User: My target is a glycerophosphodiester phosphodiesterase family protein from Actinomycetes, possibly a single domain of it. Where does my nanobody sit on it?

Target: NAAAINDPMIGALMVGATIVSPRYQLVTGKPYADHAHSLGLRVIPWTVDDAAAMREQIADGVDGIITDYPTLLRGVLAELGMPLPFAYHRN

Starting nanobody: QVQLVESGGRLVQTGGSLRLSCAASGDTFNLKAMGWFRQAPGKEREFVAAIIVSTGSTYYADSVAGRFTISRDNAKNTVALQMNSLKPEDTAIYYCAAVRRLAGGRLQTYWGQGTQVTVSS

Backbone model:
Amino acid sequence: NAAAINDPMIGALMVGATIVSPRYQLVTGKPYADHAHSLGLRVIPWTVDDAAAMREQIADGVDGIITDYPTLLRGVLAELGMPLPFAYHRN
Amino acid sequence: QVQLVESGGRLVQTGGSLRLSCAASGDTFNLKAMGWFRQAPGKEREFVAAIIVSTGSTYYADSVAGRFTISRDNAKNTVALQMNSLKPEDTAIYYCAAVRRLAGGRLQTYWGQGTQVTVSS
Repeated sequence: NAAAINDPMIGALMVGATIVSPRYQLVTGKPYADHAHSLGLRVIPWTVDDAAAMREQIADGVDGIITDYPTLLRGVLAELGMPLPFAYHRN
Repeated sequence: QVQLVESGGRLVQTGGSLRLSCAASGDTFNLKAMGWFRQAPGKEREFVAAIIVSTGSTYYADSVAGRFTISRDNAKNTVALQMNSLKPEDTAIYYCAAVRRLAGGRLQTYWGQGTQVTVSS
């Protein structure tokens, strides 16, 4: 189809970013992280403070999560059999 | 170090076409991407178009999609922006940009000095 339009990840890449840190509501599915990964960018959304949202973001393929509740995230990661230190602490 | 030289900016009428060119020289071995940004008076610089060196994939701002085409000549390390169906709101200084990967995985962006495009009614 047409080339990608209105792509904030491409703008970030062009100014030298290697990580995109969107508000988590903007990560609306696996295609978001797939696109970032195709550009060599990691995705670390913020601020994900409830377990259901954490599970959704992880399922969507993000590379980390910024949260106010790292113990909660550790619990979610343990439940899913995933390694630490996926979690990033805000503040 | 990468040097970028833009050319092709001029005055054109609404509905007209214009082709911009950007030549990259210097240490161009590890270029990851090349592209164009623009800045209209009183506004912040905005993304226009980019091309990824390794894949040839192209990307465009919503405001120019379908009207502008970015292309790259691998042999000359040049990138071009074909601008069709020009509108007064396309008036801006157009800047070429290139992103190079540095040792240690960092990215460095290099900018040209800009070329003025003016679209009159």

Expert: It covers the target's N-terminal loop around A3 to D7 and a largely hydrophobic helical patch including I10, L13, M14, V15, H35 and L39. Binder Y60 pairs its backbone with the loop, Y59 bridges loop and patch, and A33, F37, A50 and V99 surround target M14.

Every structure here is predicted, and every binding verdict is computed from those structures, not measured. Numbering is sequential along each chain and follows no antibody scheme. All changes are to the binder, and each mutant is compared with the template, the best design so far.

User: Binder K32 touches target L13, A33 and V99 touch target M14, and T58 grazes target A3 and A4. Do K32F, A33F, T58I and V99F improve binding?

Expert: No, they make predicted binding worse. The mutant has no reliable placement, so its contacts are unknown. Two new rings near target M14 may crowd it.

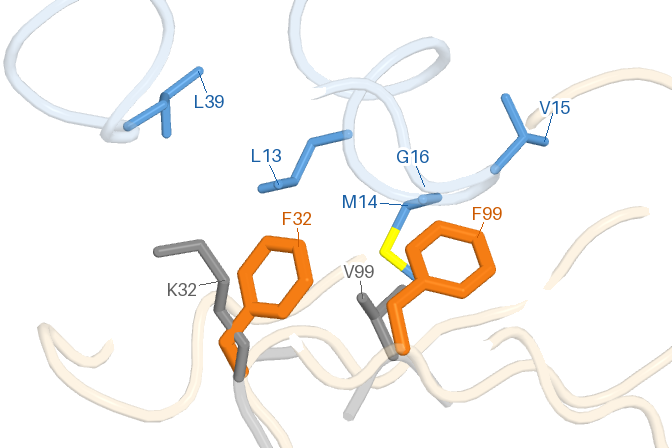
K32F and V99F are overlaid on the template's pose near target L13 and M14, with old side chains gray, new ones orange and target residues blue. The close-ups each come from a single predicted structure, whose polar contacts are dashed; the text goes by what most predictions agree on, which may be fewer bonds.

User: Binder A50 and V99 rest against target M14, which binder M34 and G35 only brush. Hypothetically, would M34I, G35V, A50F and V99F make binding worse or better?

Expert: Worse, by prediction, with no dependable pose. Methionine generally suits hydrophobic neighbours, but there may be too little room for these larger ones.

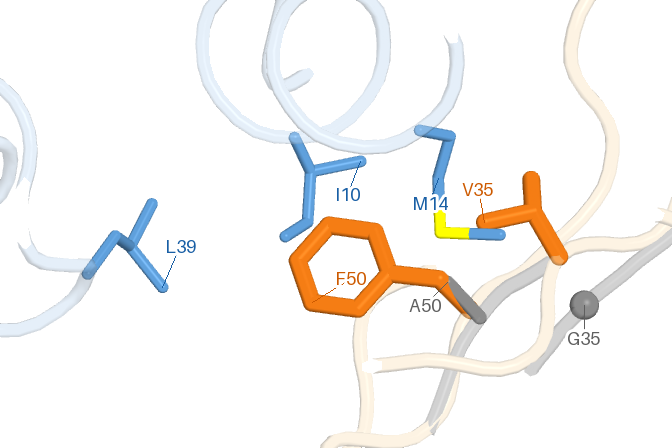
A50F and G35V are overlaid near target I10, M14 and L39.

User: Consider A33N, Y59T, G105S and T109A. Binder A33 touches target M14, Y59 meets target A4, D7, I10 and H35, and G105 grazes target T18. Binder T109 touches target V15 and hydrogen-bonds to the target backbone at M14 and G16. Would ordering this give me a better binder?

Expert: No, expect a worse one. Its placement is uncertain. Removing the tyrosine ring and the hydroxyl at 109 could loosen both ends of the interface.

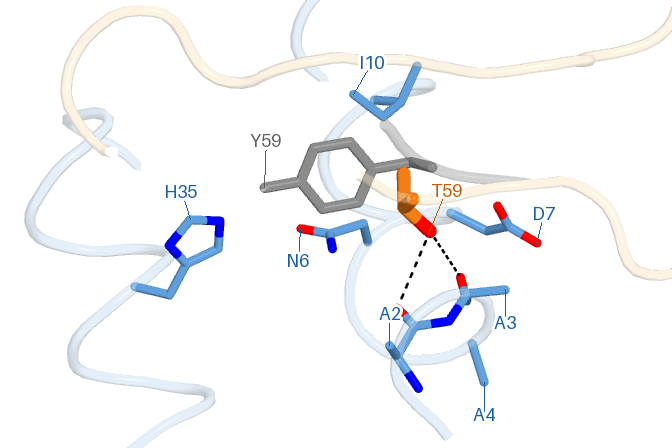
Y59T is shown with target A4, D7, I10 and H35.

User: Binder L107 lies against target G16 and T18, K32 against target L13, A33 against target M14, and Y59 across loop and patch. Will K32S, A33L, Y59S and L107R let the binder engage more strongly?

Expert: No, less strongly in the prediction, and no clear pose emerges. Serine probably cannot cover the surface that Y59 does, though any of the changes could contribute.

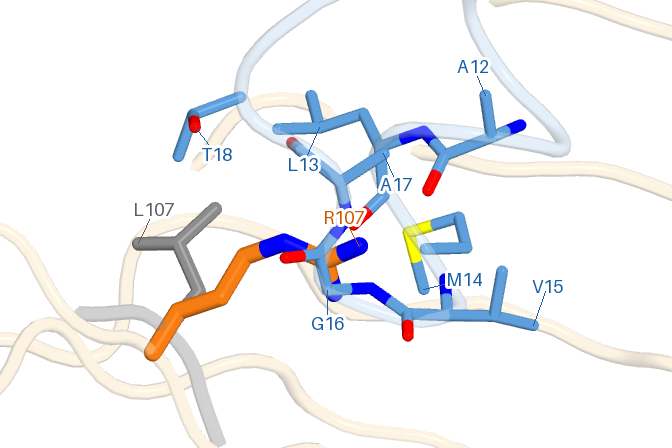
L107R is overlaid beside target A12 through T18.

User: Binder I52 touches target L39, T58 skims the target loop, and F29 and Q108 make no steady contact. Are F29S, I52L, T58P and Q108R tolerated without loss of affinity?

Expert: Yes, predicted affinity is about unchanged, so the template stays. L52 still meets target L39, as suits a similar hydrophobic side chain, while the other new residues make no steady contact. Binder Y59 loses target A4, and Y60 loses target A3 and its backbone bond to A4, perhaps because proline disturbs the strand. The contacts don't explain why this costs so little.

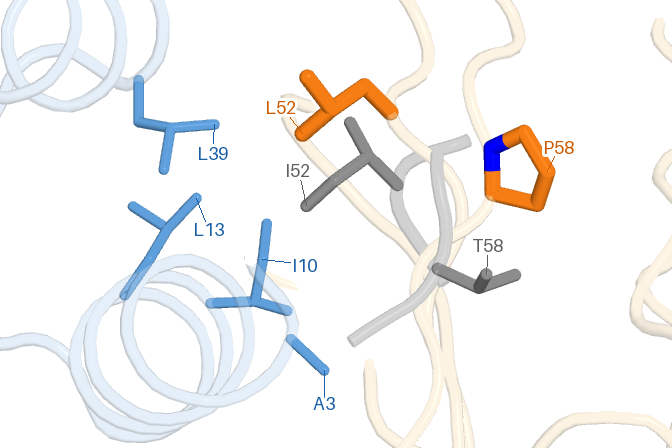
I52L and T58P are shown with target A3, I10, L13 and L39.

User: Binder T58 and Y59 lie along the target loop, V99 touches target M14, and T109 bonds to the nearby target backbone. Is complex formation favoured or disfavoured by T58I, Y59Q, V99I and T109N?

Expert: Disfavoured, as modelled, with no trustworthy pose. Glutamine lacks tyrosine's flat packing face, and asparagine may not reproduce threonine's hydrogen-bond geometry.

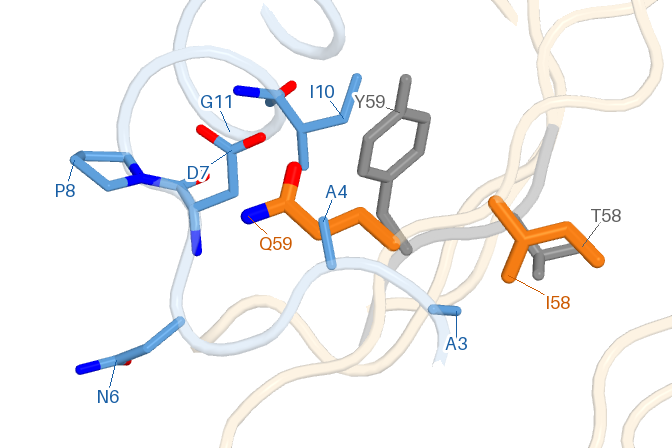
Y59Q and T58I are overlaid near target A3, A4, D7 and I10.

User: Binder T58 grazes the target loop, L107 touches target G16 and T18, and T109 bonds to target M14 and G16. Do T58D, L107I and T109L improve binding?

Expert: No, computed binding gets worse, and the new contacts are unresolved. Leucine's side chain cannot hydrogen-bond, so the change at 109 is one plausible cause.

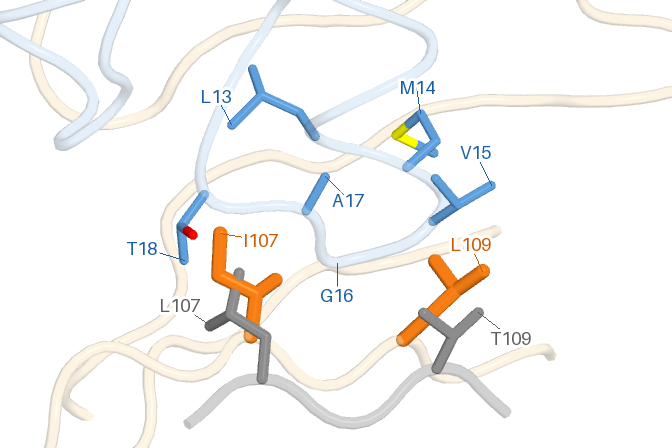
T109L and L107I are shown beside target L13 through T18.

User: Binder A50 touches target M14, T58 and Y59 line the target loop, and L107 meets target G16 and T18. Would A50D, T58N, Y59L and L107F make this binder worse or better?

Expert: Far worse, according to the prediction, with no credible placement. Burying aspartate's charge beside a methionine is likely costly, and losing the Y59 ring may add to that.

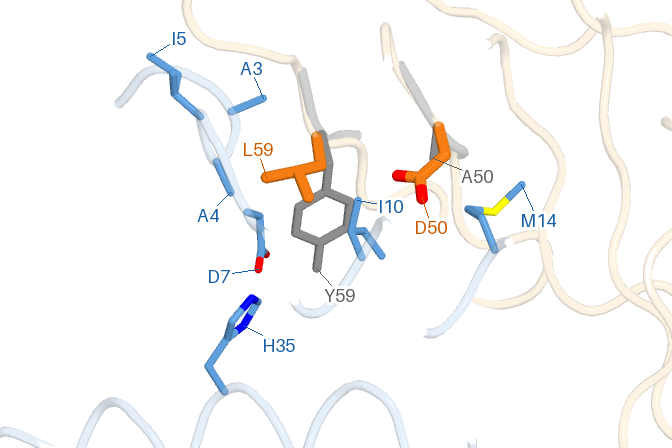
Y59L and A50D are overlaid near target A4, D7, I10, M14 and H35.

User: Binder G35 brushes target M14, I52 touches target L39, Y59 spans loop and patch, and T109 bonds to the target backbone. Would ordering G35Y, I52V, Y59R and T109Y give me a better binder than I have now?

Expert: No, a worse binder is predicted. Its pose is uncertain, but tyrosines in place of small residues could obstruct the approach to target M14.

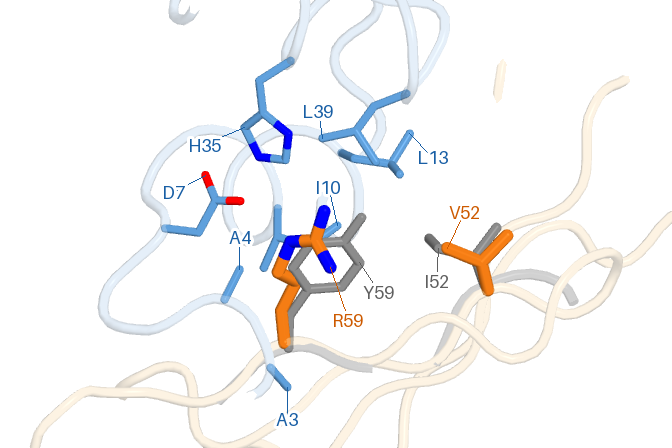
Y59R and I52V are overlaid near target D7, I10, H35 and L39.

User: Binder Y59 covers target A4, D7, I10 and H35, G105 skims target T18, and T109 bonds to target M14 and G16. Will Y59Q, G105S and T109F make it engage more strongly?

Expert: No, weaker engagement is expected, without a settled pose. The mutant gives up both the ring at 59 and the hydroxyl at 109, and either loss might be responsible.

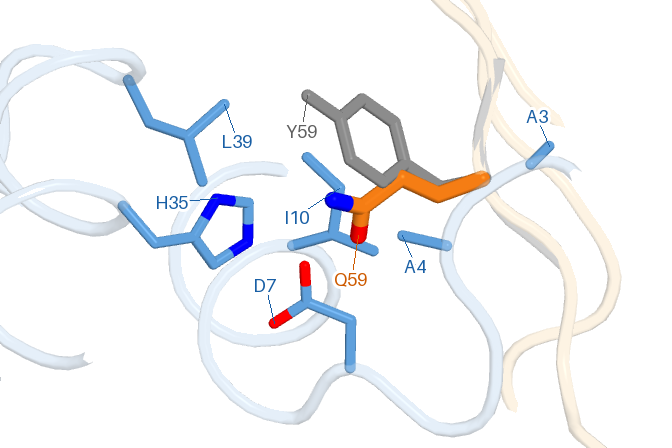
Y59Q is overlaid near target A4, D7, I10 and H35.

User: Binder T58 grazes the target loop, V99 and T109 contact target M14, and L107 meets target G16 and T18. Are T58L, V99S, L107K and T109A tolerated without loss of affinity?

Expert: No, predicted affinity drops, and no contacts can be assigned with confidence. Serine may remove hydrophobic cover from target M14, while alanine cannot make threonine's side-chain hydrogen bonds.

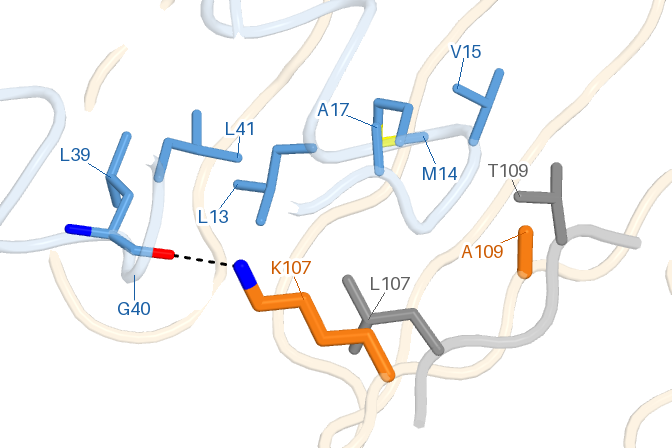
L107K and T109A are shown with target L13, M14, V15 and L39.

User: Binder A33 and V99 flank target M14, G35 just reaches it, and L107 touches target G16 and T18. Do A33L, G35A, V99L and L107V favour or disfavour complex formation?

Expert: They are predicted to disfavour it, leaving the pose in doubt. All are nonpolar, which suggests that shape is the problem, perhaps the combined bulk around target M14.

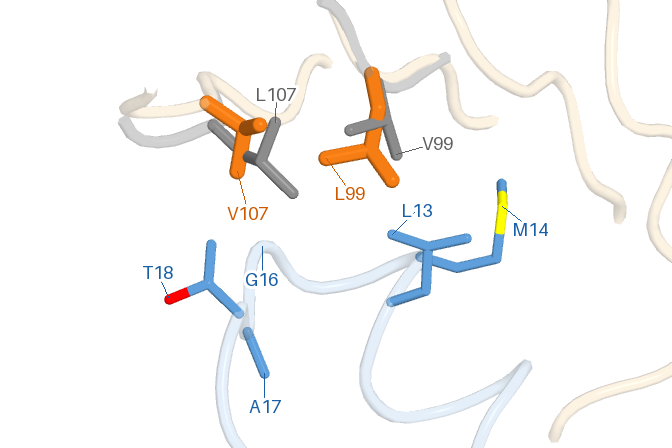
L107V and V99L are overlaid near target L13, M14, G16 and T18.

User: Binder M34 brushes target M14 and I52 rests on target L39, while S54 and S57 have no steady contact. Do M34F, I52L, S54A and S57Q improve binding?

Expert: Yes, predicted binding improves, and this mutant becomes the template. Q57 hydrogen-bonds to the backbone of target A2. F34 still only brushes target M14, L52 lightly touches target I10, L13 and L39, and A54 makes no steady contact. Glutamine's longer reach to the loop is a plausible reason, especially as I52L also appears in a neutral mutant, but no change is isolated.

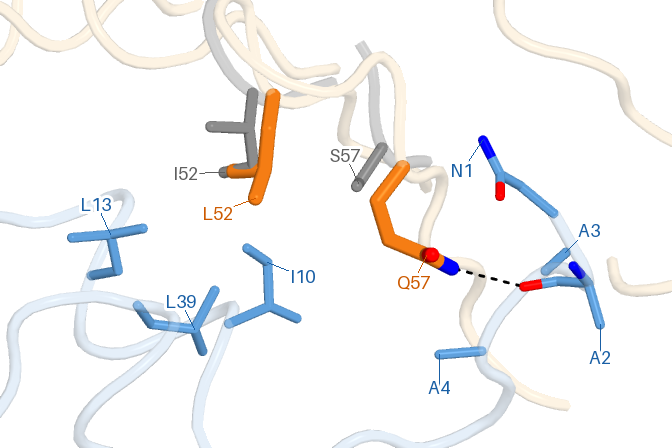
I52L and S57Q are shown with target A2, I10, L13 and L39.

User: In this template, L52 skims the patch, T55 has no steady contact, T58 pairs its backbone with target A4, and Y59 touches target A4, D7 and I10. Hypothetically, would L52I, T55S, T58I and Y59Q make binding worse or better?

Expert: Far worse in the prediction, with no reliable pose. L52I only restores the starting residue, and Y59Q recurs in weaker mutants, so suspicion falls on the lost ring, though T58I recurs in them too.

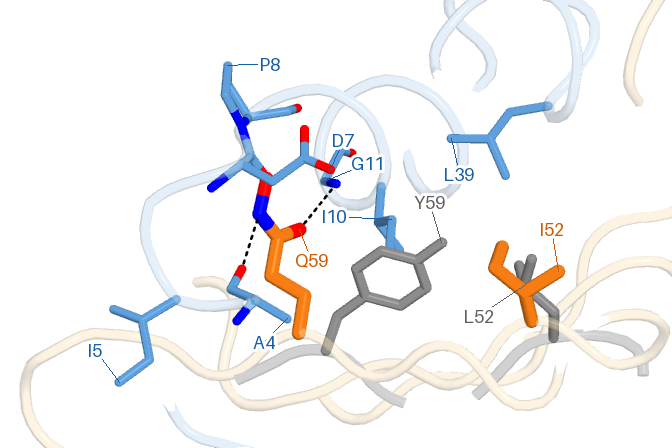
Y59Q and L52I are shown with target A4, D7, I10 and L39.

User: Binder L52 grazes the patch and V99 touches target M14, while Q57 and T109 bond to the target backbone at A2 and M14 respectively. Would ordering L52V, Q57M, V99R and T109V give me a better binder?

Expert: No, expect a much worse one, whose placement is unresolved. Methionine and valine cannot keep those side-chain hydrogen bonds, and arginine probably brings unwelcome charge and bulk to target M14.

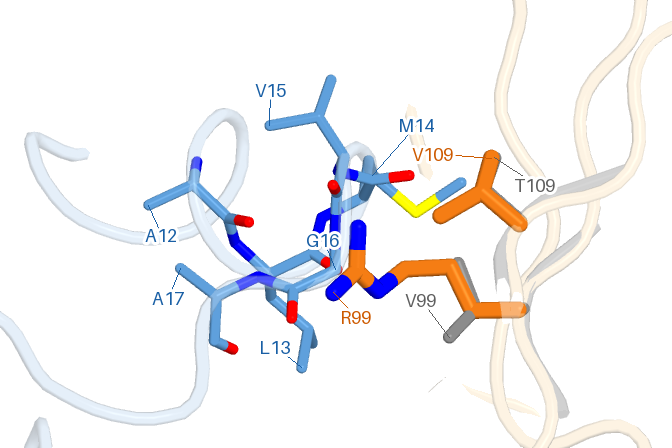
V99R and T109V are overlaid beside target A12 through A17.

User: Binder F29 has no steady contact, K32 touches target L13, and L107 lies on target G16 and T18. Will F29S, K32Y and L107Y let the binder engage more strongly?

Expert: Yes, far more strongly as modelled, and this becomes the template. Both tyrosines lie against target L13 and L39, Y32 also hydrogen-bonds to target H35, and S29 makes no steady contact.

The fit shifts elsewhere too. Binder F37 and F47 gain target G11, and L52 settles on target I10, while F47 leaves I10, and binder A33 and A50 lose their packing on target M14. Tyrosine plausibly suits this area because its ring covers leucines while its hydroxyl can meet a polar partner. The individual contributions cannot be separated.

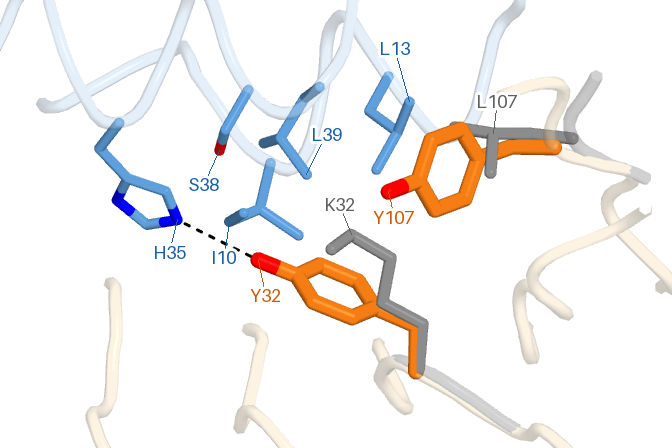
L107Y and K32Y are shown near target L13, H35 and L39, with the old binder overlaid on the new pose.

User: Binder G35 and A97 just reach target M14, and T58 shares a backbone hydrogen bond with target A4. Are G35F, T58V and A97L tolerated without loss of affinity?

Expert: No, predicted affinity falls sharply, and no convincing pose remains. The small residues at 35 and 97 probably leave room for target M14, so a light contact need not signal a gap to fill.

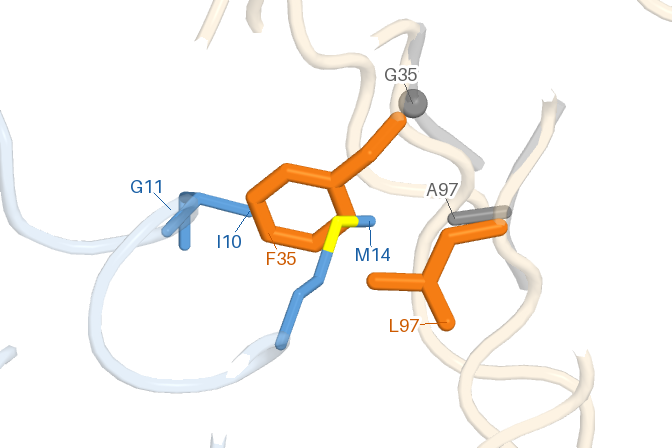
G35F and A97L are overlaid near target I10, G11 and M14.

User: Binder G35 brushes target M14, the T55 backbone bonds to target N1, Y59 touches target A4, D7 and I10, and Y107 covers target L13 and L39. Is complex formation favoured or disfavoured by G35L, T55I, Y59N and Y107L?

Expert: Strongly disfavoured, by prediction, with the contacts undetermined. Removing two interface rings while crowding target M14 could account for it.

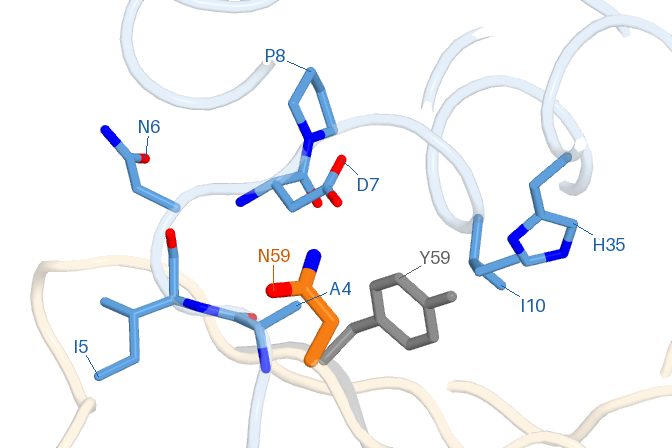
Y59N is overlaid near target A4, D7, I10 and H35.

User: Which design is best overall, and what does this target want from a binder?

Expert: The best is the current template, predicted to bind far better than the start. It carries F29S, K32Y, M34F, I52L, S54A, S57Q and L107Y.

Final nanobody: QVQLVESGGRLVQTGGSLRLSCAASGDTSNLYAFGWFRQAPGKEREFVAAILVATGQTYYADSVAGRFTISRDNAKNTVALQMNSLKPEDTAIYYCAAVRRLAGGRYQTYWGQGTQVTVSS

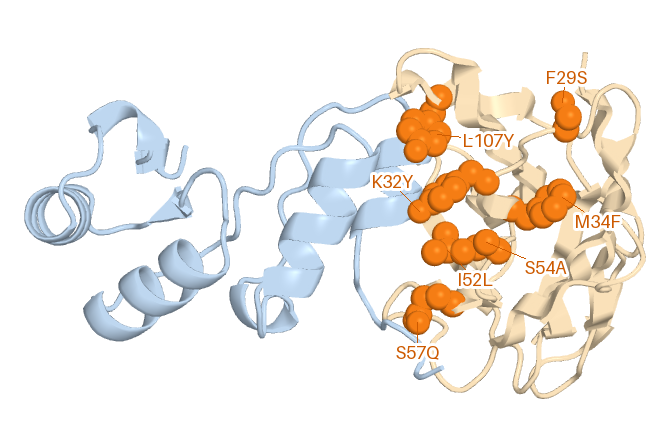
The final complex is shown with the target pale blue, the binder pale orange and side chains that differ from the start as orange spheres.

The predictions favour tyrosines at binder 32 in CDR1 and 107 in CDR3, covering target L13 and L39, with Y32 also bonding to target H35. Phenylalanine at either position appears only in weaker mutants with other changes, so whether the hydroxyl is essential stays open.

Along the target's N-terminal loop, they favour backbone hydrogen bonds from binder T55, T58 and Y60, a long polar side chain such as Q57, and the Y59 ring across target A4, D7 and I10. Binder D62 and A65 add contacts with target N6 and I5.

At the centre, they favour nonpolar packing: binder A50 and L52 on target I10, framework F37 and F47 on target G11, and binder F37 and V99 on target M14. The small, polar T109 of the binder bonds to that methionine's backbone.

They argue against enlarging binder 33, 35, 50, 97 or 99, putting charge beside target M14, and replacing binder Y59 or T109. Every mutant combines several changes, so these preferences are inferred from the pattern as a whole.